The target is L-threonylcarbamoyladenylate synthase from Saprospiraceae.

Target sequence: MNKESLQKIIDQAVNVLHQGGVLLYPADTIWGIGCDALQAEAVKKVYEIKGRNYSKPLIVLVANLEQLFEVVTSVHPRIDTLLHFHERPLTVIYPAVREAYRHLAGPDGTIGVRVVKSGFCHELLETFGKPLVSTSANISGEPSPTKFGTISSEIISQVDYALPAFTEKEMTGTPSVIARYDANGELDFIRFVQ

Starting antibody Fv, with each chain numbered sequentially: VH: QVQLVESGGVVVQPGGSLRLSCAASGFDISESYMHWVRQAPGKGLEWVSLIHPETSYIHYSDSVKGRFTISRDNSKNSLYLQMNSLRTEDTALYYCAKVDLGIGLRYTMDAWGQGTLVTVSS VL: QSVLTQPPSASGTPGQRVTISCSGSSANSDVKFPNWYQHLPGTAPKLLIYSSNQRHSGVPDRFSGSKSGTSASLAISGLQSEDEADYYCAAKDSGGSVVFGGGTKLTVL

This is the structural model for those sequences.
């Protein structure tokens, strides 16, 4: 598929996001359901489609540190270094979220954010220019959606735009590594993906 | 260039069966949402059915569910509509349509055929 | 049940601006990302507007689309005689089906 076709797909996805729509899209890891993180009604639709308990927070994808600072109030000094050298997708659970994104915070006030460094998902995020909500595109308890063909027709029927299957080429196929801040403000890795 | 050519429309009696075909060229049918849409004489457009590029997702309008079956043959780059238990209200011009990959909404039908006429009468 | 309501007819003179509305029910409005089609009898329908307000390739900029709440509008400015046609809105309902409006016959006087 050529660059013009990919750019048309990205442009349409961004148009849907700006209008408060819900995407089915290839994250850097696995297929996800997502929306504009600032649009609380769109976030509500994502929860409804997923059938997810509202107390279980979604994660946010951003393209770069500038977008990360839009979501969180402080960033550990080593995050830039980790993003530069860490090859696997990394989600960090940040202790404090900016007011505009408080609807995404978990019960403890924390928010999970992943900086997506490259690939189709990065290009989507760069073009969108704003944080994107993400959750896996599977019904609770079912396997991770590593291929478009495994995504249930129920999810496909409820999203506003399902991106074409061929956009999945650059996914890792496994969930991200997770880190959080410990009591001393240092990073603690709490999920290692085999 | 994209082209869709429907065929198979004929006069048929109520209760009968008929299979419509749509030959596609200029694109790969296996990579597009494909639709059937019909227009009864003197009426507006009515959506009939869609089939997903991966084939696993098929959806029908309530007016045809249980009687019509959409399918495709990727080796022939062709879409089909098997119509059973036909009724007089199924009389219409039947269009085949595709979705532009770049604009991506499942019902954004950017290319249509000229239609094939199905007449259901005794 | 999802219904998209359009006026059955509209008219204007060359050079005028004409709008055509498309409304869903307030209790069950699924006019999300409406499309607009132009249909000249005896020809295939033609996509004009997709995703509420995006012009399809090759469509003149005097055609525009908008959406507000449960309603969508197609506007044609600088009306021309070749704009005389049937116009349909379409959208997805909550069940995943596609719904067309009843159509509007535009006459250019």
């Amino acid at each position: 598929m050529n660059k013009e076709s990919l750019q048309k797909i990205i442009d349409q996805a961004v148009n849907v996001l700006h209008q408060g729509g819900v995407l089915l899209y290839p994250a850097d890891t696995i297929w996800g359901i997502g929306c504009d993180a600032l649009q609380a009604e769109a976030v509500k639709k994502v929860y409804e489609i997923k059938g997810r308990n509202y107390s279980k927070p979604l994660i946010v994808l951003v393209a770069n540190l500038e977008q990360l600072f839009e979501v969180v109030t402080s960033v550990h000094p080593r995050i830039d270094t980790l993003l530069h050298f860490h090859e696997r997708p990394l989600t960090v659970i940040y202790p404090a979220v900016r007011e505009a994104y408080r609807h995404l915070a978990g019960p403890d006030g924390t928010i999970g954010v992943r900086v997506v460094k490259s690939g189709f998902c990065h290009e989507l995020l760069e073009t969108f220019g704003k944080p994107l909500v993400s959750t896996s595109a599977n019904i609770s308890g079912e396997p991770s959606p590593t291929k478009f063909g495994t995504i249930s027709s129920e999810i496909i029927s409820q999203v506003d735009y399902a991106l074409p299957a061929f956009t999945e080429k650059e996914m890792t196929g496994t969930p991200s590594v997770i880190a959080r801040y410990d009591a001393n403000g240092e990073l603690d890795f709490i999920r290692f993906v085999q | 260039q994209v082209q869709l050519v429907e065929s198979g429309g004929v006069v048929v009696q109520p209760g009968g069966s008929l299979r419509l075909s749509c030959a596609a060229s200029g694109f790969d049918i296996s990579e597009s949402y494909m639709h059937w849409v019909r227009q009864a004489p003197g009426k507006g457009l009515e959506w009939v059915s869609l089939i997903h590029p991966e084939t696993s997702y098929i959806h029908y309008s309530d007016s045809v569910k249980g009687r019509f079956t959409i399918s495709r043959d990727n080796s022939k780059n062709s879409l089909y509509l098997q119509m059973n238990s036909l009724r007089t209200e199924d009389t219409a011009l039947y269009y085949c349509a595709k979705v532009d990959l770049g604009i991506g909404l499942r019902y954004t039908m950017d290319a249509w055929g000229q239609g094939t006429l199905v007449t259901v009468s005794s | 049940q999802s219904v998209l309501t359009q006026p059955p007819s509209a008219s204007g003179t060359p050079g005028q601006r004409v709008t055509i509305s498309c409304s869903g029910s307030s209790a069950n409005s699924d006019v999300k990302f409406p499309n607009w089609y132009q249909h000249l009898p005896g020809t295939a329908p033609k996509l004009l507007i997709y995703s509420s307000n995006q012009r399809h390739s090759g469509v003149p900029d005097r055609f525009s689309g908008s959406k507000s709440g449960t309603s969508a509008s197609l506007a044609i400015s600088g009306l021309q005689s070749e704009d005389e046609a049937d116009y349909y809105c379409a959208a997805k309902d909550s069940g995943g089906s596609v719904v067309f409006g009843g159509g509007t016959k535009l006459t250019v006087l």

All structures and binding effects described here are computed predictions, not measurements, and await experimental testing.

## Trial 1: heavy 104 and 106, light 96

Heavy G104->P, heavy R106->T and light G96->A together weaken the modelled interaction, and the starting design remains the parent. In that design, heavy R106 in CDR-H3 hydrogen-bonds to the backbone of target I156 and rests against S157, while both glycines only graze the target. The variant has no reliably predicted binding orientation, so its contacts cannot be compared. Replacing two glycines may restrict the loops unfavorably, but the three effects cannot be separated.

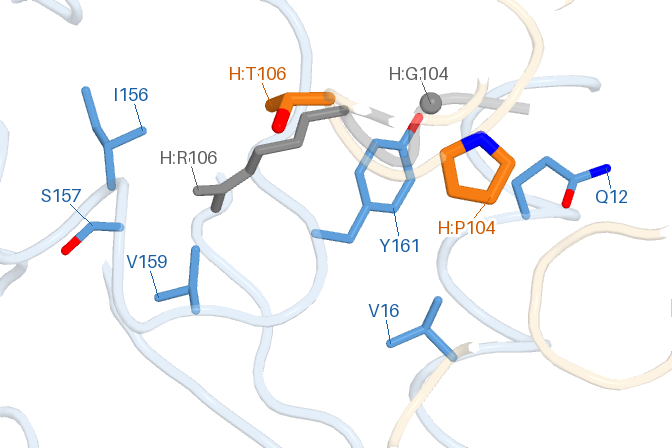
Heavy G104->P and R106->T near target Q12, I156, S157 and Y161, with old side chains in gray, new ones in orange and target residues in blue. These views use one predicted model apiece and draw its polar contacts as dashes; the discussion ignores those that don't recur across predictions.

## Trial 2: heavy 102, 103 and 106

With heavy G102->L, I103->T and R106->L, all in CDR-H3, the modelled interaction becomes much stronger, and this variant is the new parent. Heavy G102 only brushed target K8, I9 and Q12. The leucine lies against target S5, I9 and F166 and makes a backbone hydrogen bond with Y161. Heavy T103 keeps the backbone hydrogen bond to target Q12 and adds close contact with K8 and Q12.

Heavy L106 gives up the arginine's contacts, and the salt bridge from heavy D100 to target K8 disappears. Meanwhile, light K32 settles against target D160 and away from the like charge of K45. Covering the hydrophobic I9 and F166 plausibly outweighs the lost polar contacts, although no single change is isolated.

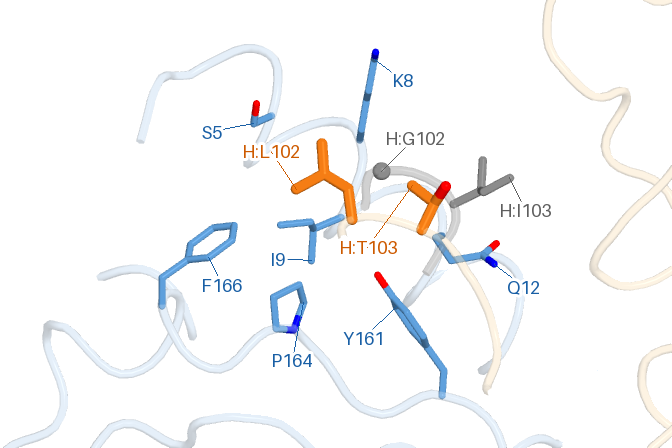
Heavy G102->L and I103->T with target S5, K8, I9, Q12, Y161 and F166.

## Trial 3: light 32

Light K32->R, in CDR-L1, strengthens the modelled interaction and is carried forward. The lysine lay against target D160 and formed a salt bridge with it. Arginine keeps the bridge and adds a hydrogen bond to the backbone of target G20. Its broad guanidinium group can donate hydrogen bonds in several directions, which probably lets it serve both partners.

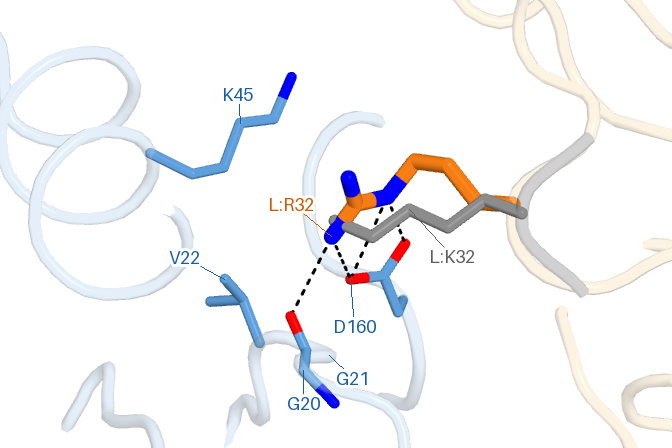
Light K32->R with target G20, G21, K45 and D160.

## Trial 4: heavy 101 and 104, light 96

Combining heavy L101->V, heavy G104->P and light G96->A leaves the modelled interaction much weaker, so the parent is kept. Heavy V101, like the leucine, scarcely reaches target P164. Heavy P104 now sits against target Y161 and P164, and light A96 against S157, where the glycines made only glancing contact. However, heavy T103 loses its backbone hydrogen bond to target Q12. The added contact may therefore come at the cost of a distorted CDR-H3.

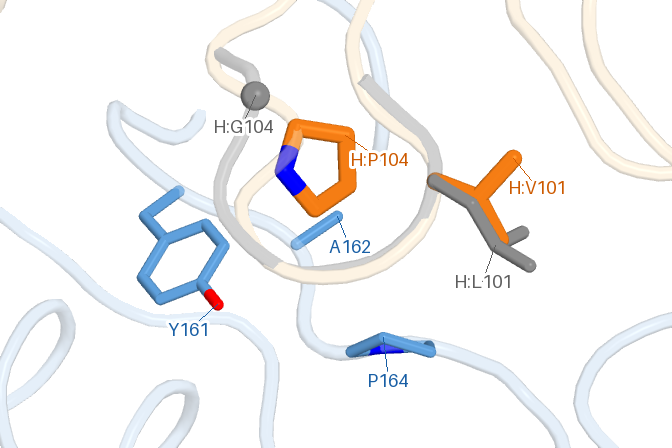
Heavy G104->P and L101->V beside target Y161, A162 and P164.

## Trial 5: heavy 55 and 105, light 32

The changes heavy T55->S, heavy L105->F and light R32->T sharply weaken the modelled interaction and are discarded. Heavy T55, in CDR-H2, touched target G149, but the smaller serine has no lasting partner. Light T32, short and uncharged, loses both the salt bridge to target D160 and the hydrogen bond to G20. Heavy F105 extends the leucine's contact with target Y161 to V16 and D160.

Elsewhere, heavy L101 and light Y50 gain contact with target P164 and Q12, respectively, while heavy L102 leaves F166. The missing arginine is a likely contributor, and the larger aromatic surface evidently does not compensate for the losses.

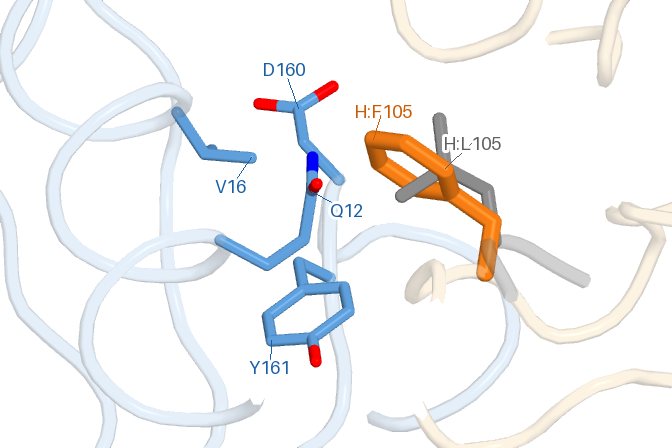
Heavy L105->F with target Q12, V16, D160 and Y161.

## Trial 6: heavy 102 and 105, light 32

Heavy L102->D, heavy L105->F and light R32->Y give a far weaker modelled interaction, and the parent stands. No dependable complex is predicted, so any explanation rests on the parent's contacts. Aspartate would put a charge where heavy L102 meets the nonpolar target I9 and F166, and tyrosine cannot replace the salt bridge from light R32 to target D160. The part played by heavy F105, in place of the leucine against target Y161, is unresolved.

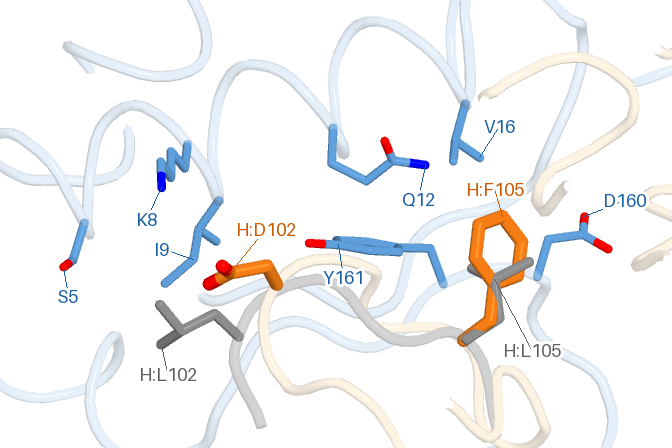
Heavy L102->D and L105->F with target S5, I9, V16, D160 and Y161.

## Trial 7: heavy 52 and 102, light 51

After heavy H52->M, heavy L102->Y and light S51->H, the modelled interaction is much weaker, and none is retained. Heavy M52 adds target F148 to the histidine's contact with I156. Heavy Y102 still covers target S5, I9 and F166 and reaches M1, but lacks the backbone hydrogen bond to Y161.

In CDR-L2, light H51 keeps the backbone hydrogen bond to target Q19 but merely leans on Q12, to which the serine was hydrogen-bonded. Heavy T103 also loses its bond to target Q12. The bulkier side chains may be displacing these polar contacts.

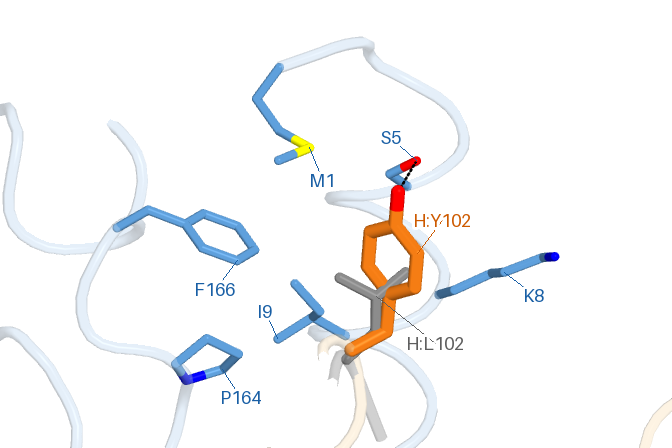
Heavy L102->Y with target M1, S5, I9 and F166.

## Trial 8: heavy 55, light 33 and 50

The modelled interaction weakens with heavy T55->V, light F33->L and light Y50->F, leaving the parent in place. Heavy V55 touches target F148 instead of G149. Light L33 retains target V16, Q19 and D160 but misses G21, which the flat phenylalanine ring also covered. Light 50, a framework position, only skims target Q12 with either side chain, and heavy L102 loses contact with target S5. Less complete coverage could explain the decline, though its source is not isolated.

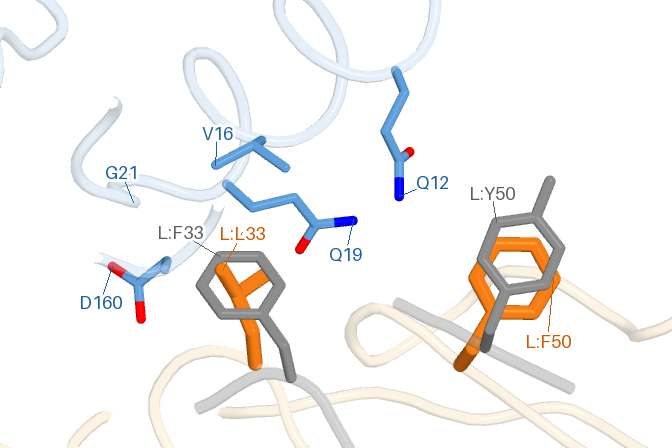
Light F33->L and Y50->F with target Q12, V16, Q19, G21 and D160.

## Trial 9: heavy 52 and 102, light 53

Heavy H52->T, heavy L102->Y and light N53->G weaken the modelled interaction greatly and are not kept. Heavy T52 loses the histidine's contact with target I156, and light G53 loses the asparagine's faint contact with target N15 and Q19. This time heavy Y102 preserves all the leucine's contacts, including the bond to target Y161. These modest losses do not fully explain so large a drop.

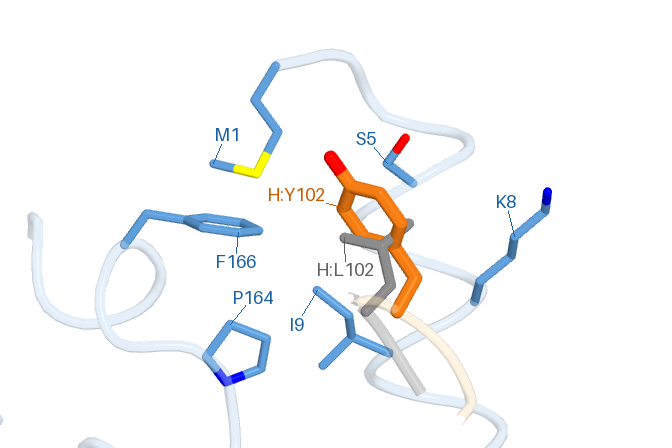
Heavy L102->Y beside target S5, I9, P164 and F166.

## Trial 10: heavy 102, 103 and 106

With heavy L102->G, T103->I and L106->K, the modelled interaction is far weaker, so the parent is unchanged. Heavy G102 keeps the backbone hydrogen bond to target Y161 but has no side chain to cover S5, I9 and F166. Heavy I103 loses the threonine's hold on target K8 and Q12, barely reaching the latter. Heavy K106 only brushes target I156 and S157, replacing a leucine that had no stable contact.

Light R32 comes against target K45, and light K92 loses a hydrogen bond to the backbone of target S157. This near reversal of trial 2 supports the value of heavy L102 and T103 as a pair.

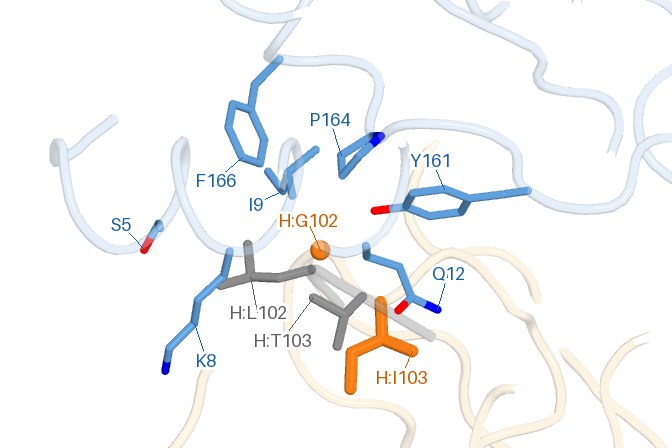
Heavy L102->G and T103->I with target S5, K8, I9, Q12, Y161 and F166.

## Trial 11: light 94

Light S94->K, in CDR-L3, leaves the modelled interaction essentially unchanged and is not adopted. The serine has no persistent partner, and the lysine just grazes target Q158. This position probably faces mostly solvent, where an added charge matters little.

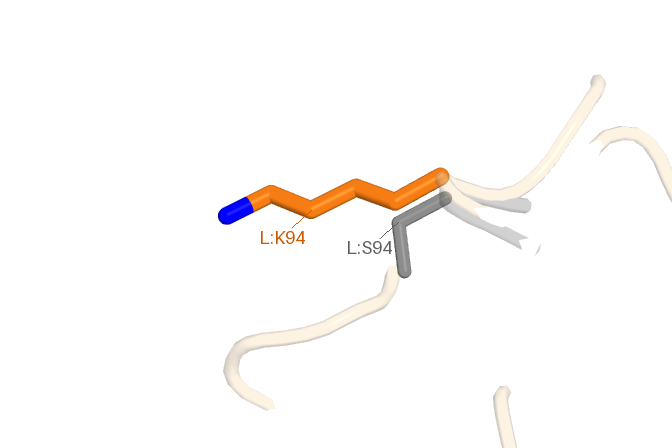
Light S94->K, with no target residue near enough to be drawn.

## Trial 12: heavy 104

On its own, heavy G104->P makes the modelled interaction weaker, and the parent keeps its glycine. Proline turns a marginal contact with target Y161 into a close one, but heavy T103 loses its backbone hydrogen bond to target Q12, as in trial 4. Here the loss can be assigned to proline, whose ring likely prevents the backbone shape that positions its neighbor.

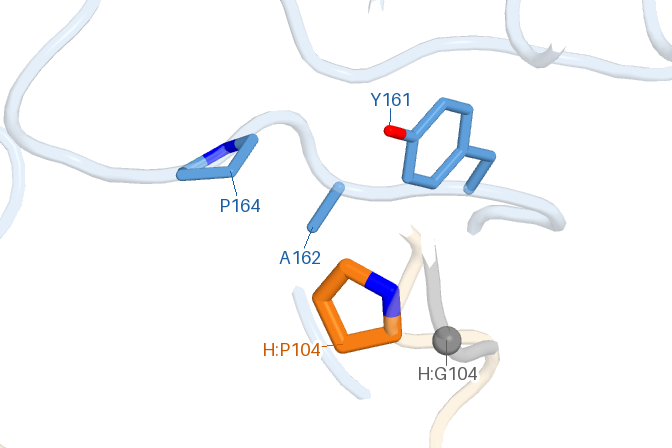
Heavy G104->P next to target Y161, A162 and P164.

## Trial 13: heavy 57, light 33 and 52

Heavy Y57->W, light F33->H and light S52->P produce a much weaker modelled interaction and are set aside. The variant's placement on the target is too uncertain to assign contacts. In the parent, heavy Y57 touches target S153, light F33 covers target V16, Q19, G21 and D160, and light S52 hydrogen-bonds to target Q19. Histidine is smaller and more polar than phenylalanine, proline lacks serine's hydroxyl, and tryptophan needs more room than tyrosine, so any of the three could contribute.

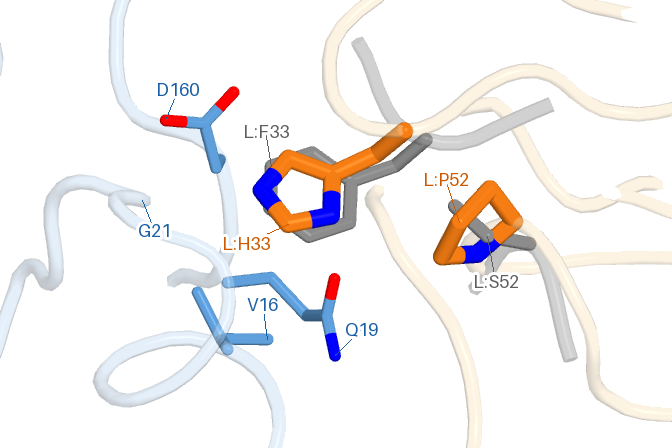
Light F33->H and S52->P with target V16, Q19, G21 and D160.

## Trial 14: heavy 101 and 106, light 93

Heavy L101->V, heavy L106->T and light D93->G strengthen the modelled interaction greatly, and the variant becomes the parent. The changed residues' own contacts do not explain this. Heavy V101 grazes target F166 as well as P164, while heavy 106 and light 93 have no stable target contact before or after.

The gains appear in CDR-H2, where heavy Y57 now hydrogen-bonds to the backbone of target I151 and lies against S152 and I156. The changes may act indirectly by letting the loops seat better. Heavy V101 and T106 each appeared earlier in a variant predicted to be weaker, both times alongside heavy P104 and light A96, which shows how hard it is to judge one change within a group.

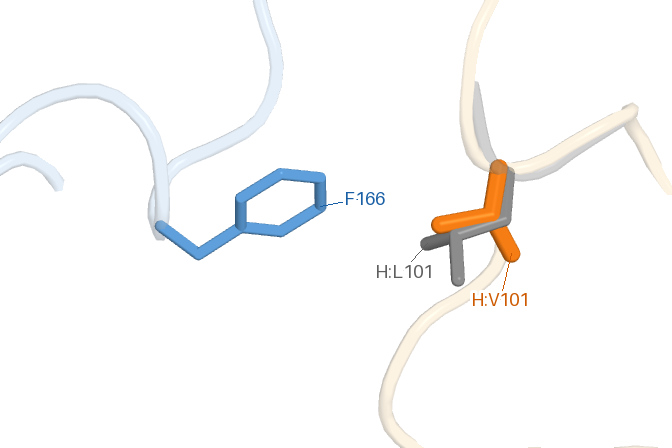
Heavy L101->V near target F166.

## Trial 15: heavy 57 and 103, light 52

With heavy Y57->R, heavy T103->I and light S52->T, the modelled interaction gets weaker, and the parent is retained. Heavy R57 hydrogen-bonds to the backbone of target F148, G149 and I151 and touches F148 and I156, but abandons the tyrosine's contacts with S152 and S153. Heavy I103 keeps the backbone bond to target Q12 without the threonine's snug fit against K8 and Q12. Light T52 preserves the hydrogen bond to target Q19.

Heavy H52 and T55 lose their contacts, and heavy L102 gains target K8 but loses its bond to Y161. Light R32 also comes against the positively charged target K45. These scattered costs appear to outweigh the new hydrogen bonds.

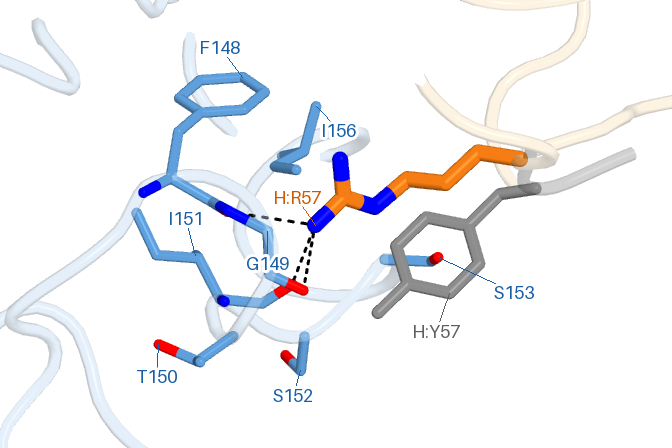
Heavy Y57->R with target F148, G149, I151, S152, S153 and I156.

## The final design

The best design comes from trial 14, with a confidently predicted interface and a modelled interaction much stronger than at the start. It carries heavy L101->V, G102->L, I103->T and R106->T, and light K32->R and D93->G.

Final sequence: VH: QVQLVESGGVVVQPGGSLRLSCAASGFDISESYMHWVRQAPGKGLEWVSLIHPETSYIHYSDSVKGRFTISRDNSKNSLYLQMNSLRTEDTALYYCAKVDVLTGLTYTMDAWGQGTLVTVSS VL: QSVLTQPPSASGTPGQRVTISCSGSSANSDVRFPNWYQHLPGTAPKLLIYSSNQRHSGVPDRFSGSKSGTSASLAISGLQSEDEADYYCAAKGSGGSVVFGGGTKLTVL

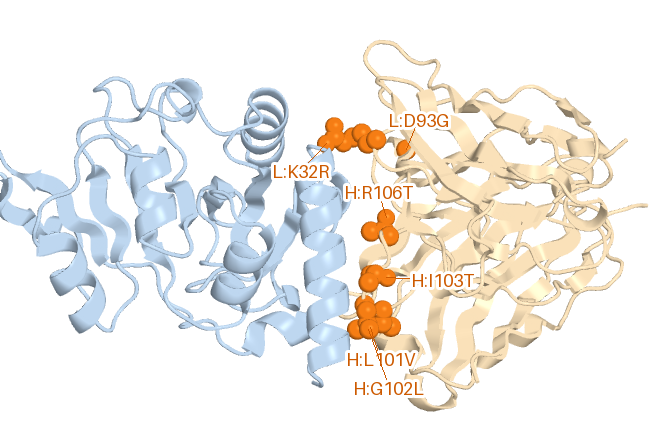
The final complex, with the target in pale blue, the binder in pale orange and side chains that differ from the start as orange spheres.

## What the predictions favor

In CDR-H3, the predictions favor leucine at heavy 102 over target I9 and F166, threonine at heavy 103 against target K8 and Q12, glycine at heavy 104, and leucine at heavy 105 against target Y161. In CDR-H2, they favor heavy Y57 along target I151 to I156, supported by heavy H52, E54 and T55 against target I156, F148 and G149.

On the light chain, arginine is preferred at 32, linking target D160 and G20 despite the nearby K45. Light F33 supplies a flat hydrophobic ring over target V16 and G21, light S51 and S52 offer small polar partners for target Q12 and Q19, and light K92 bonds to the target backbone from S157 to V159. Smaller residues at heavy 101 and 106 and light 93 are favored as a set.

The clearest thing to avoid is proline at heavy 104. Evidence from combined changes also argues against glycine, aspartate or tyrosine at heavy 102, removing the positive charge at light 32, and adding bulk at the expense of hydrogen bonds to target Q12 and Y161.